The target was a universal stress protein from Natrialbaceae, with this sequence (possibly one domain of it): MPDRVLVALDGSKQSENALAYAVDTFPDATLVCFHAIDPFDSDPEGADAEPLTESWLEGEHERADQLFDRALEAVGVDAERIERETSIGAPAESIVAYAEQEAIDGIVVGSYGRGEASHLKLGSVSEVVVRRAPVPVTVVR

The starting design was a 70-residue minibinder: SPAMRRIEERLRRSGMPYLDRASKADSPPARALLRRALRLLQALKNGDDASLDELEREFDAAVEAFEASQ

Structure prediction before any mutation:
């Protein structure tokens, strides 16, 4: 019976569906909602803040908090069930590293992420996580 | 360039965990590591191949100093 389950969130509807699934499927688990902040994923409109500066980190954490708030509200899950985690790095690598380093018993991801074509079988993040994760992975379609 | 692709890939696979830890540590070695990573990212973004080998060595040294401080 899993105690702590990581749910990957990137602001997409698919990631919110993954959270909804985890809420229903693991009612007694702590859900670790995880968002990766990728310094290589530069937004042209965000070019004002240089990556890894204090102001950039503050902005990215604020955006992550808004992303978490929207997902929790959209799913209707109580914040007390949720731990929020952010990490600097590429999403798939960060998810795997977190599961390797922390007490994570399972991972729940959407089948594809923000900005990926929905006609693909699996997105790049879910494909890497399935191949590399040290714990069971549930891919939610 | 091939060198830029190799260094970018290495940073994504092996370097990012240190950046994550440094961003949370808030110490002089952590801040130094983040500054070196920024220089390396800027060189990659700007296509500055001439600086990459030196910047990579400086980044690696900053990682070692950060690890020794933890």
């Amino acid at each position: 019976m899993p105690d702590r389950v990581l749910v990957a969130l990137d602001g997409s509807k698919q990631s919110e569906n993954a959270l909804a699934y985890a809420v229903d499927t693991f009612p007694d688990a702590t859900l670790v909602c995880f968002h990766a902040i990728d310094p290589f994923d530069s937004d042209p409109e965000g070019a004002d803040a240089e990556p890894l500066t204090e102001s950039w980190l503050e902005g990215e954490h604020e955006r992550a908090d808004q992303l978490f708030d929207r997902a929790l509200e959209a799913v209707g899950v109580d914040a007390e069930r949720i731990e929020r985690e952010t990490s600097i790095g590429a999403p798939a690598e960060s998810i795997v590293a977190y599961a390797e380093q922390e007490a994570i018993d399972g991972i729940v991801v959407g089948s594809y992420g923000r900005g990926e074509a929905s006609h693909l079988k699996l997105g790049s993040v879910s494909e890497v996580v399935v191949r590399r994760a040290p714990v069971p992975v549930t891919v939610v379609r | 360039s091939p060198a830029m692709r190799r260094i970018e890939e290495r940073l994504r696979r092996s370097g990012m965990p240190y950046l994550d830890r440094a961003s949370k540590a808030d110490s002089p070695p952590a801040r130094a590591l983040l500054r070196r990573a920024l220089r390396l990212l800027q060189a990659l973004k700007n296509g500055d191949d001439a600086s990459l080998d030196e910047l990579e060595r400086e980044f690696d040294a900053a990682v070692e100093a950060f690890e020794a401080s933890q």

All structures and binding outcomes here came from computation, and none was measured.

## Step 1: Arg12Lys and Asp20Asn

The Arg12Lys/Asp20Asn variant was predicted to be strongly affinity-lowering. On the binder's first helix, Arg12 had formed a salt bridge with target Asp38 and lain against Phe40, while Asp20 had hydrogen-bonded to target Ser87 and the Ile88 backbone. Both swaps looked conservative, yet the variant could not be placed reliably, and either might have been responsible. The starting design remained the parent sequence.

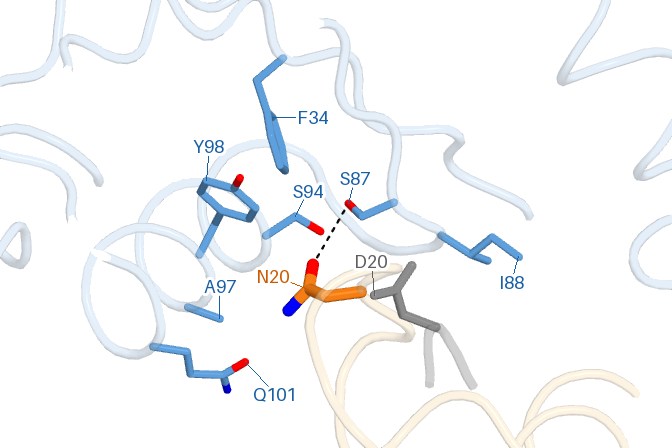
Asp20Asn near target Ser87, Ile88 and Tyr98, with the old side chain gray, the new one orange and target residues blue. Here and below, any dashes link polar atoms that lie close in one sampled model; only those that persist from model to model count as bonds in the text.

## Step 2: Gln42Asn

The sequence containing Gln42Asn was predicted to bind much more tightly. On the second helix, Gln42 had hydrogen-bonded to target Glu50. Asn42 instead rested against target Pro51 and Leu52 and hydrogen-bonded to the Leu52 backbone, which plausibly anchored that loop.

Binder Leu19, Leu34 and Leu38 also gained contacts with target Ile88, Glu54 and Leu52, respectively, although binder Arg12 lost its salt bridge and Ser23 its packing on target Leu57. This became the parent sequence.

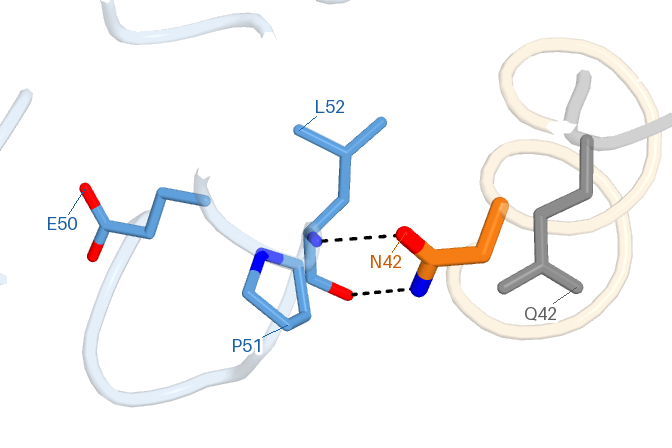
Gln42Asn beside target Glu50, Pro51 and Leu52.

## Step 3: Leu19Phe

For mutant Leu19Phe, computed binding was greatly diminished. Leu19, on the first helix, had sat against target Ile88. Phenylalanine kept the hydrophobic character, but no dependable binding mode emerged. The ring may have been hard to accommodate among this parent's other side chains, and the mutation was dropped.

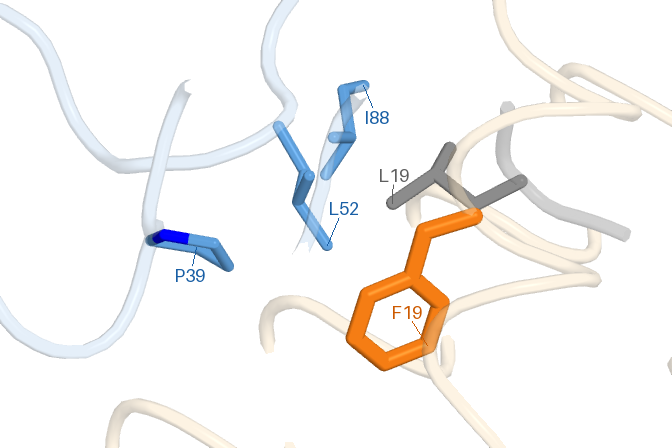
Leu19Phe with target Pro39, Leu52 and Ile88.

## Step 4: Ser23Ile and Leu44Glu

The Ser23Ile/Leu44Glu variant was modelled as sharply affinity-lowering. Ser23 had only grazed target Leu57 and Ile88, while Leu44 had packed against target Phe40. The variant's placement was uncertain. A charge beside that aromatic ring was a likely cost, though the bulkier Ile23 could also have interfered. Neither mutation was kept.

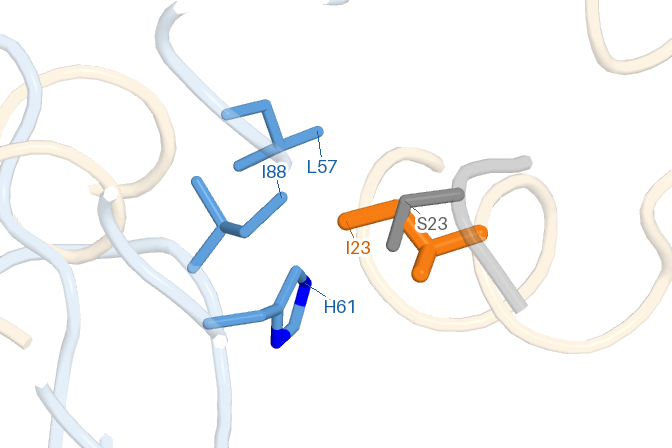
Ser23Ile laid onto the parent's pose, near target Leu57, His61 and Ile88.

## Step 5: Glu8Trp and Leu38Arg

The sequence containing Glu8Trp and Leu38Arg was expected to bind far more loosely. Trp8 touched target Phe40, as Glu8 had. Leu38 had lain along target Leu52, Thr53 and Glu54, whereas Arg38 met Glu50 and Thr53 without forming a salt bridge.

Binder Leu19 and Leu34 lost their contacts, and Asn42 left target Pro51 and gained a hydrogen bond to Glu50. Much of step 2's new packing was thus undone, perhaps by the arginine, although it was not tested alone. The parent sequence stayed.

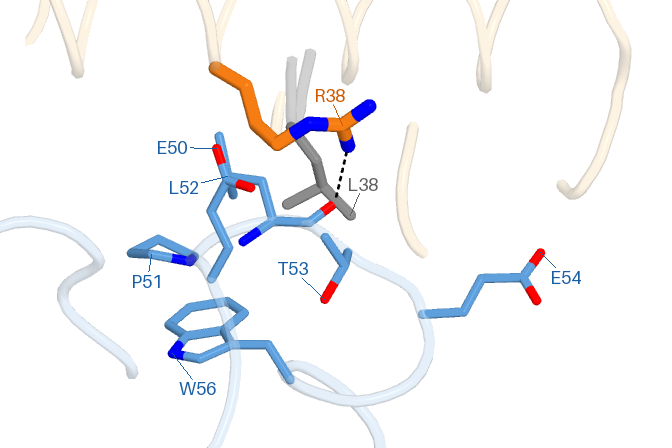
Leu38Arg along target Glu50, Leu52, Thr53 and Glu54.

## Step 6: Lys24Thr and Lys45Arg

With Lys24Thr and Lys45Arg, predicted binding fell steeply. Lys24 had hydrogen-bonded to the backbone of target Thr86, and Lys45 to the backbone of target Ala47, Asp48 and Glu50. The model found no convincing complex. Threonine was probably too short to replace Lys24, and arginine's broad tip may have suited the loop poorly. Both were discarded.

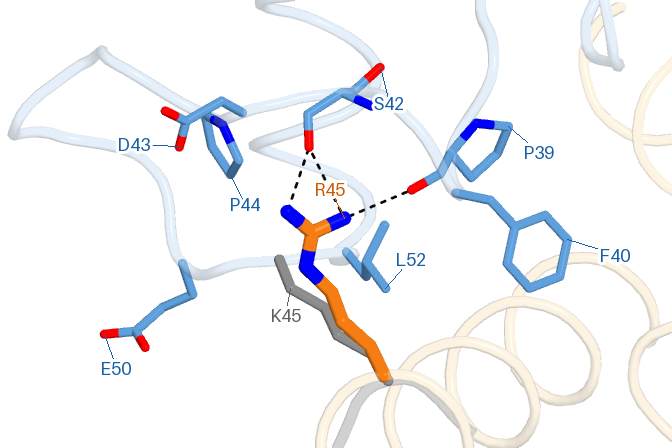
Lys45Arg near target Pro39, Phe40, Ser42, Glu50 and Leu52.

## Step 7: Glu8Ala and Leu41Ile

The Glu8Ala/Leu41Ile variant was computed to be strongly affinity-lowering. Ala8 gave up the contact with target Phe40, while Ile41 kept leucine's contacts with target Pro39 and Phe40.

Binder Ser23 and Leu38 picked up target Leu57 and Pro51, but step 2's new contacts at Leu19, Leu34 and Leu38 disappeared, and binder Arg13 came close to the like-charged target Arg132. Shortening residue 8 may have let the binder shift. The pair was not retained.

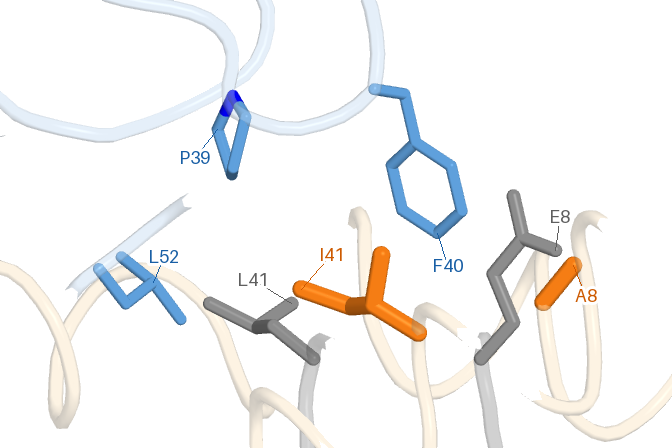
Leu41Ile and Glu8Ala with target Pro39, Phe40 and Leu52.

## Step 8: Asp20Gln and Lys45Glu

The sequence containing Asp20Gln and Lys45Glu was predicted to bind much more weakly, and it had no trustworthy pose. Asp20 had hydrogen-bonded to the target Ile88 backbone, and Lys45 to the loop carrying target Asp48 and Glu50. Glutamate could not donate those loop bonds and would likely be repelled there, although losing Asp20 might have mattered as much. The parent sequence was unchanged.

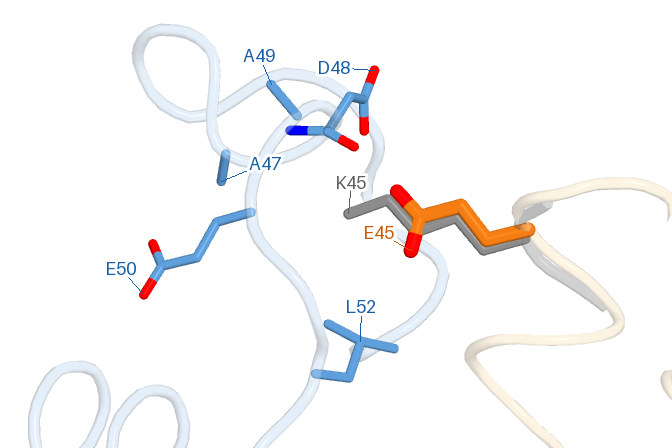
Lys45Glu laid onto the parent's pose, beside target Ala47, Asp48, Glu50 and Leu52.

## Step 9: Met16Ile and Leu19Lys

For mutant Met16Ile/Leu19Lys, modelled binding was severely diminished. Met16 had rested on target Pro39 and Gly89, and Leu19 on target Ile88. The variant did not dock with any confidence. This nonpolar patch probably disfavored a charged lysine, and isoleucine's branching near the backbone may also have fitted badly. Neither went forward.

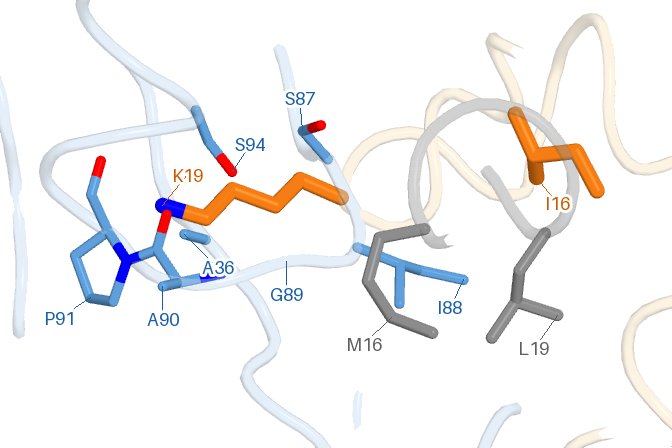
Met16Ile and Leu19Lys laid onto the parent's pose, near target Ile88, Gly89 and Ala90.

## Step 10: Leu34Phe

Variant Leu34Phe was predicted to be roughly affinity-preserving. On the second helix, Phe34 kept the contact with target Glu54 and also reached Leu57. Binder Leu41 gained target Leu52, while binder Leu38 lost Glu54. The extra bulk seemed to redistribute packing without improving it, so Leu34 stayed.

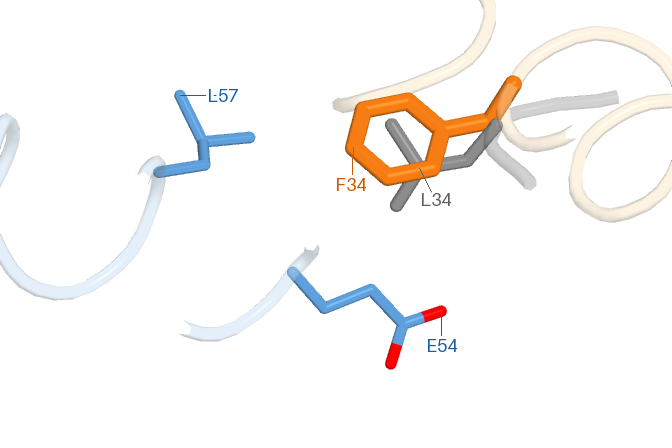
Leu34Phe beside target Glu54 and Leu57.

## Step 11: Asn42Val

The sequence containing Asn42Val was modelled as binding more loosely. Valine still touched target Leu52, but lost Pro51 and had no polar group to bond with the Leu52 backbone. Binder Lys45 also stopped packing on target Asp48 and Leu52, while gaining a bond to the Ser42 backbone. The result suggested that residue 42's hydrogen bond mattered, and asparagine was retained.

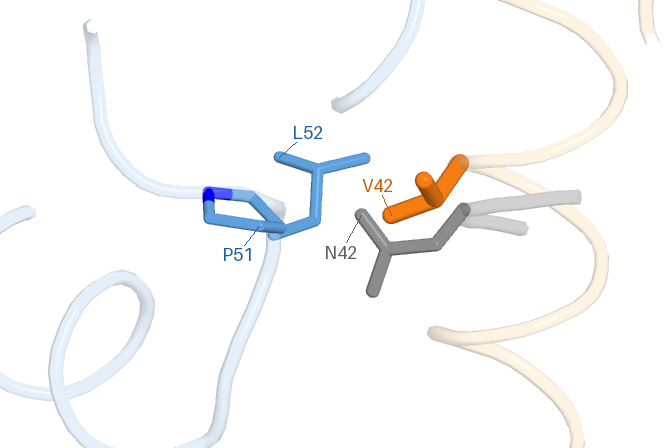
Asn42Val against target Pro51 and Leu52.

## Step 12: Met16Leu and Leu41Ile

With Met16Leu and Leu41Ile, predicted binding was enhanced. Leu16 added target Phe40 to methionine's contacts with Pro39 and Gly89, and Ile41 added target Leu52 to Pro39 and Phe40. Binder Lys45 exchanged its packing on target Asp48 and Leu52 for a hydrogen bond to the Pro39 backbone, and binder Leu38 lost target Glu54.

Closer hydrophobic packing from both helices could explain the gain, though neither mutation could claim it alone. Ile41 was evidently compatible here, unlike in its step 7 pairing. This became the parent sequence.

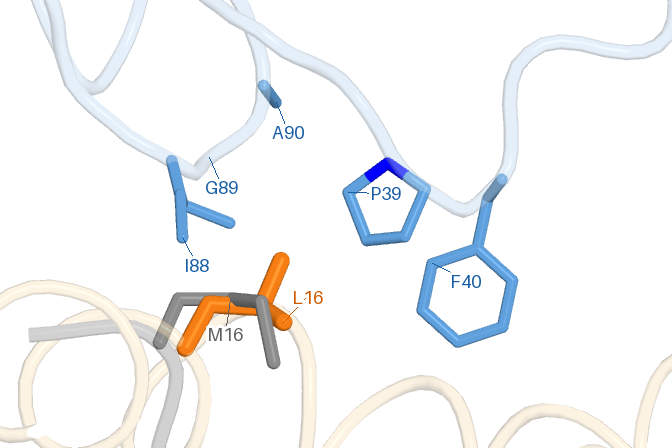
Met16Leu among target Pro39, Phe40, Ile88 and Gly89.

## Step 13: Asp20Arg

Variant Asp20Arg was computed to be heavily affinity-lowering. Asp20 had lain on target Ser87 and Ile88, bonded to the Ile88 backbone. Arg20 reached instead to target Tyr98 and formed a salt bridge with Glu102.

Binder Arg35 gained another salt bridge, with target Glu54, but binder Lys24 lost its backbone bond to target Thr86, and Leu16 and Leu34 lost packing. The new charge pairs apparently could not replace the hold on the target's strand, so Asp20 stayed.

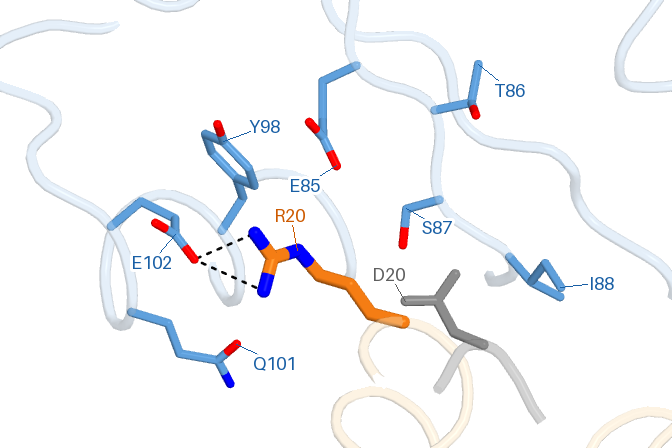
Asp20Arg with target Ser87, Ile88, Tyr98 and Glu102.

## Step 14: Leu19Ile and Leu34Phe

The sequence containing Leu19Ile and Leu34Phe was expected to bind far less tightly. Leu19 had contacted target Ile88, and Leu34 target Glu54 and Leu57, but the variant had no reliable placement. Phe34 had been tolerated in step 10, which cast suspicion on Ile19, although the parent had changed since then. Both were dropped.

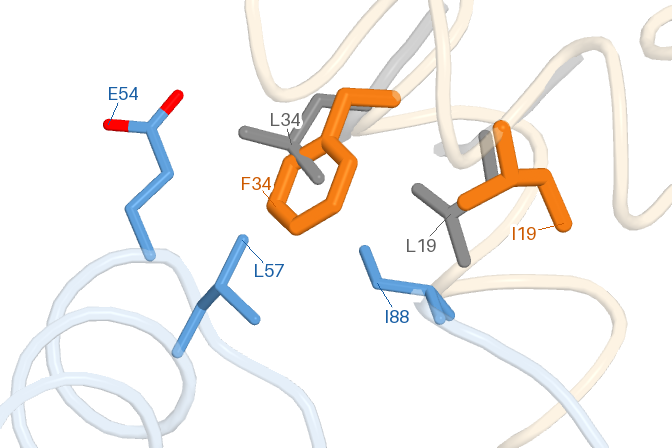
Leu19Ile and Leu34Phe near target Glu54, Leu57 and Ile88.

## Step 15: Leu19Phe and Leu34Val

For mutant Leu19Phe/Leu34Val, computed binding was enhanced. Phe19 spanned target Ile88 and Leu57, while the smaller Val34 withdrew from Leu57 and only brushed Glu54. Binder Leu38 regained target Glu54, although Leu16 lost Phe40 and Ile41 lost Leu52.

Phe19 had fared very badly in step 3. Shrinking residue 34 may have made room for the ring, but the step 12 mutations were also present now and could have helped. This became the parent sequence.

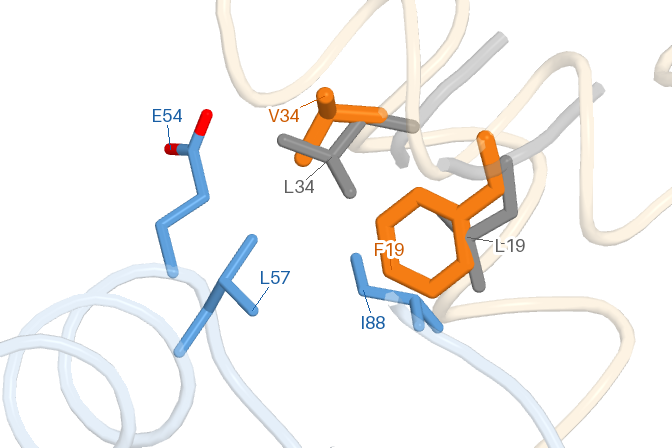
Leu19Phe and Leu34Val with target Glu54, Leu57 and Ile88.

## Step 16: Asn42Gln

Variant Asn42Gln was predicted to be about affinity-preserving. Gln42 lost target Pro51 but kept the packing and backbone bond with Leu52, and binder Arg35 and Ile41 gained target Glu54 and Leu52. In the starting design, glutamine had bonded to target Glu50 instead, so reaching the Leu52 backbone seemed more important than which amide did it. Asn42 stayed.

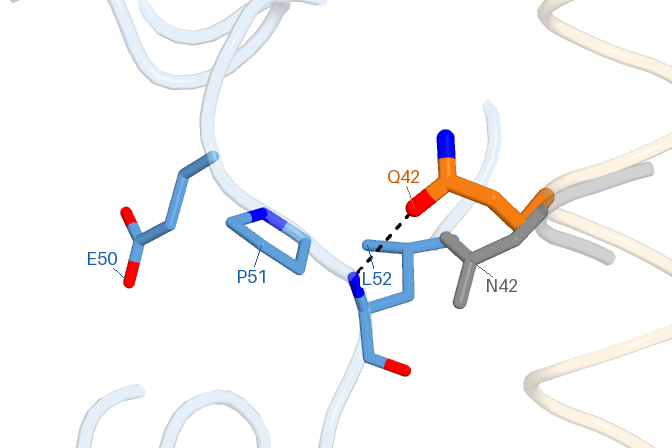
Asn42Gln beside target Glu50, Pro51 and Leu52.

## Step 17: Phe19Glu

The sequence containing Phe19Glu was modelled as binding much more loosely, with no credible pose. The mutation replaced the ring between target Leu57 and Ile88 with a carboxylate, which would be costly to bury against two aliphatic side chains. Phe19 was kept.

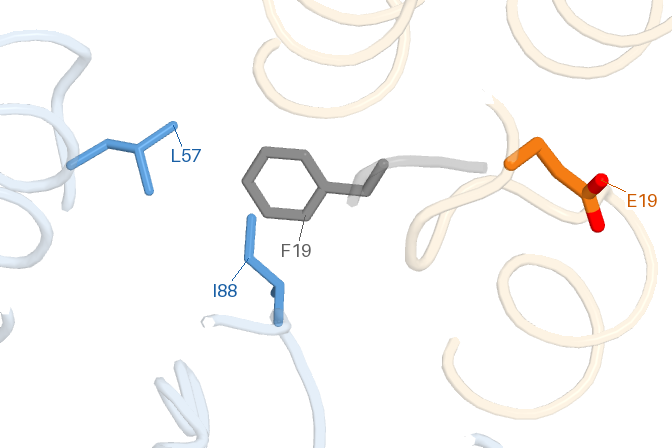
Phe19Glu laid onto the parent's pose, near target Leu57 and Ile88.

## Step 18: Leu11Phe and Lys45Gln

With Leu11Phe and Lys45Gln, predicted binding was essentially preserved. Phe11 met target Phe40 as leucine had. Gln45 kept the bond to the target Pro39 backbone but lost packing on Phe40 and Leu52, while binder Arg35 gained target Glu54. A neutral hydrogen-bond donor seemed adequate at position 45 in this pairing. The parent sequence stayed.

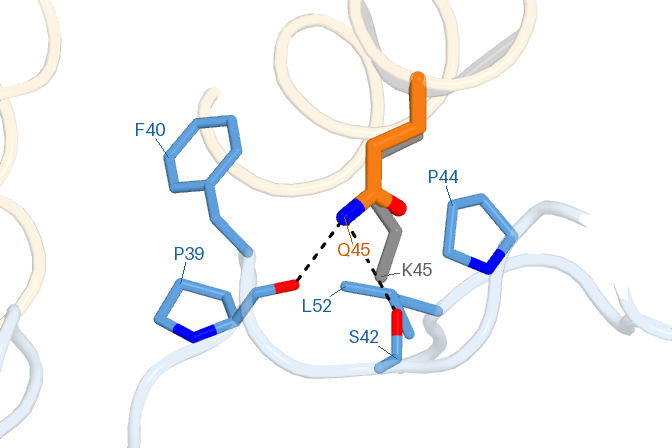
Lys45Gln near target Pro39, Phe40 and Leu52.

## Step 19: Leu11Met and Asn46Arg

The Leu11Met/Asn46Arg variant was predicted to be affinity-enhancing. Met11 kept the contact with target Phe40, and Arg46 just grazed target Gly46, where asparagine had made no lasting contact. Binder Leu16 gained packing on target Pro39 and Phe40, Lys24 formed a salt bridge with target Glu85, and Lys45 lost Phe40.

The mutated residues' own contacts did little to explain the gain, which may have come from these shifts elsewhere. Both mutations were carried forward.

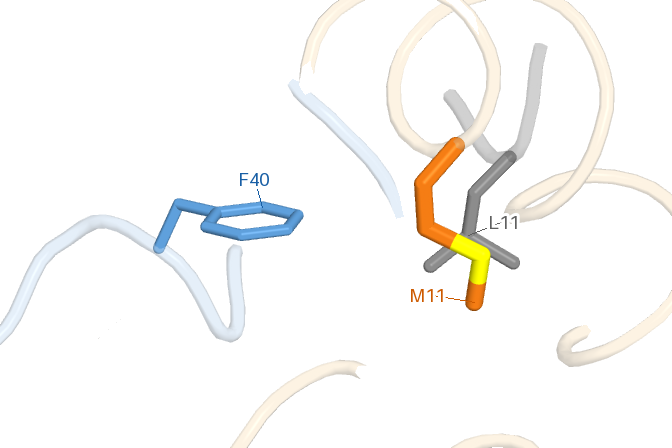
Leu11Met against target Phe40.

## What the predictions favored

The step 19 design was the best overall, with a confidently modelled interface and far better predicted binding than the start. It carried Leu11Met, Met16Leu, Leu19Phe, Leu34Val, Leu41Ile, Gln42Asn and Asn46Arg.

Its sequence was: SPAMRRIEERMRRSGLPYFDRASKADSPPARALVRRALRLINALKRGDDASLDELEREFDAAVEAFEASQ

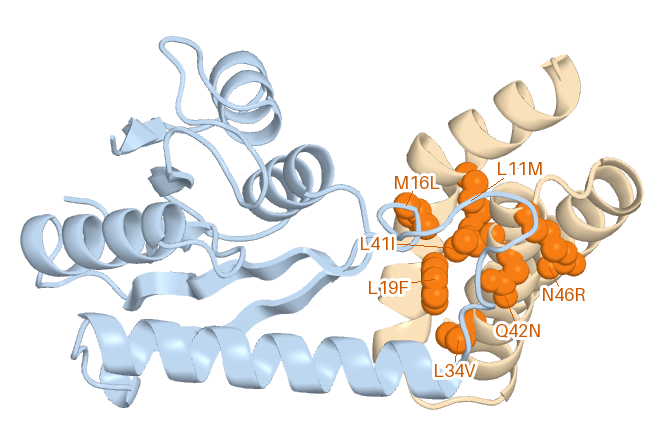
The final complex, with the target pale blue, the binder pale orange and side chains that differ from the start as orange spheres.

The predictions favored a mostly hydrophobic surround for target Pro39 and Phe40, built from binder Met11, Leu16, Ile41 and Leu44, with Glu8 and Arg12 also lying against the ring. Binder Leu38 covered target Leu52, Thr53, Glu54 and Trp56. Position 19 needed a well-fitting hydrophobe against target Ile88, and phenylalanine did well there only in a background that included Val34.

The favored polar residues reached the target's backbone: Asp20 to Ile88, Lys24 to Thr86, an amide at 42 to Leu52, and a donor such as lysine at 45 to Pro39. Every variant that replaced Asp20 fared much worse.

The clearest things to avoid were a charge at position 19, losing the hydrogen bond at 42, and trading Asp20's backbone bond for a salt bridge. Ala8, Arg38, Glu44 and Glu45 were also suspect, although each was tried only alongside another mutation.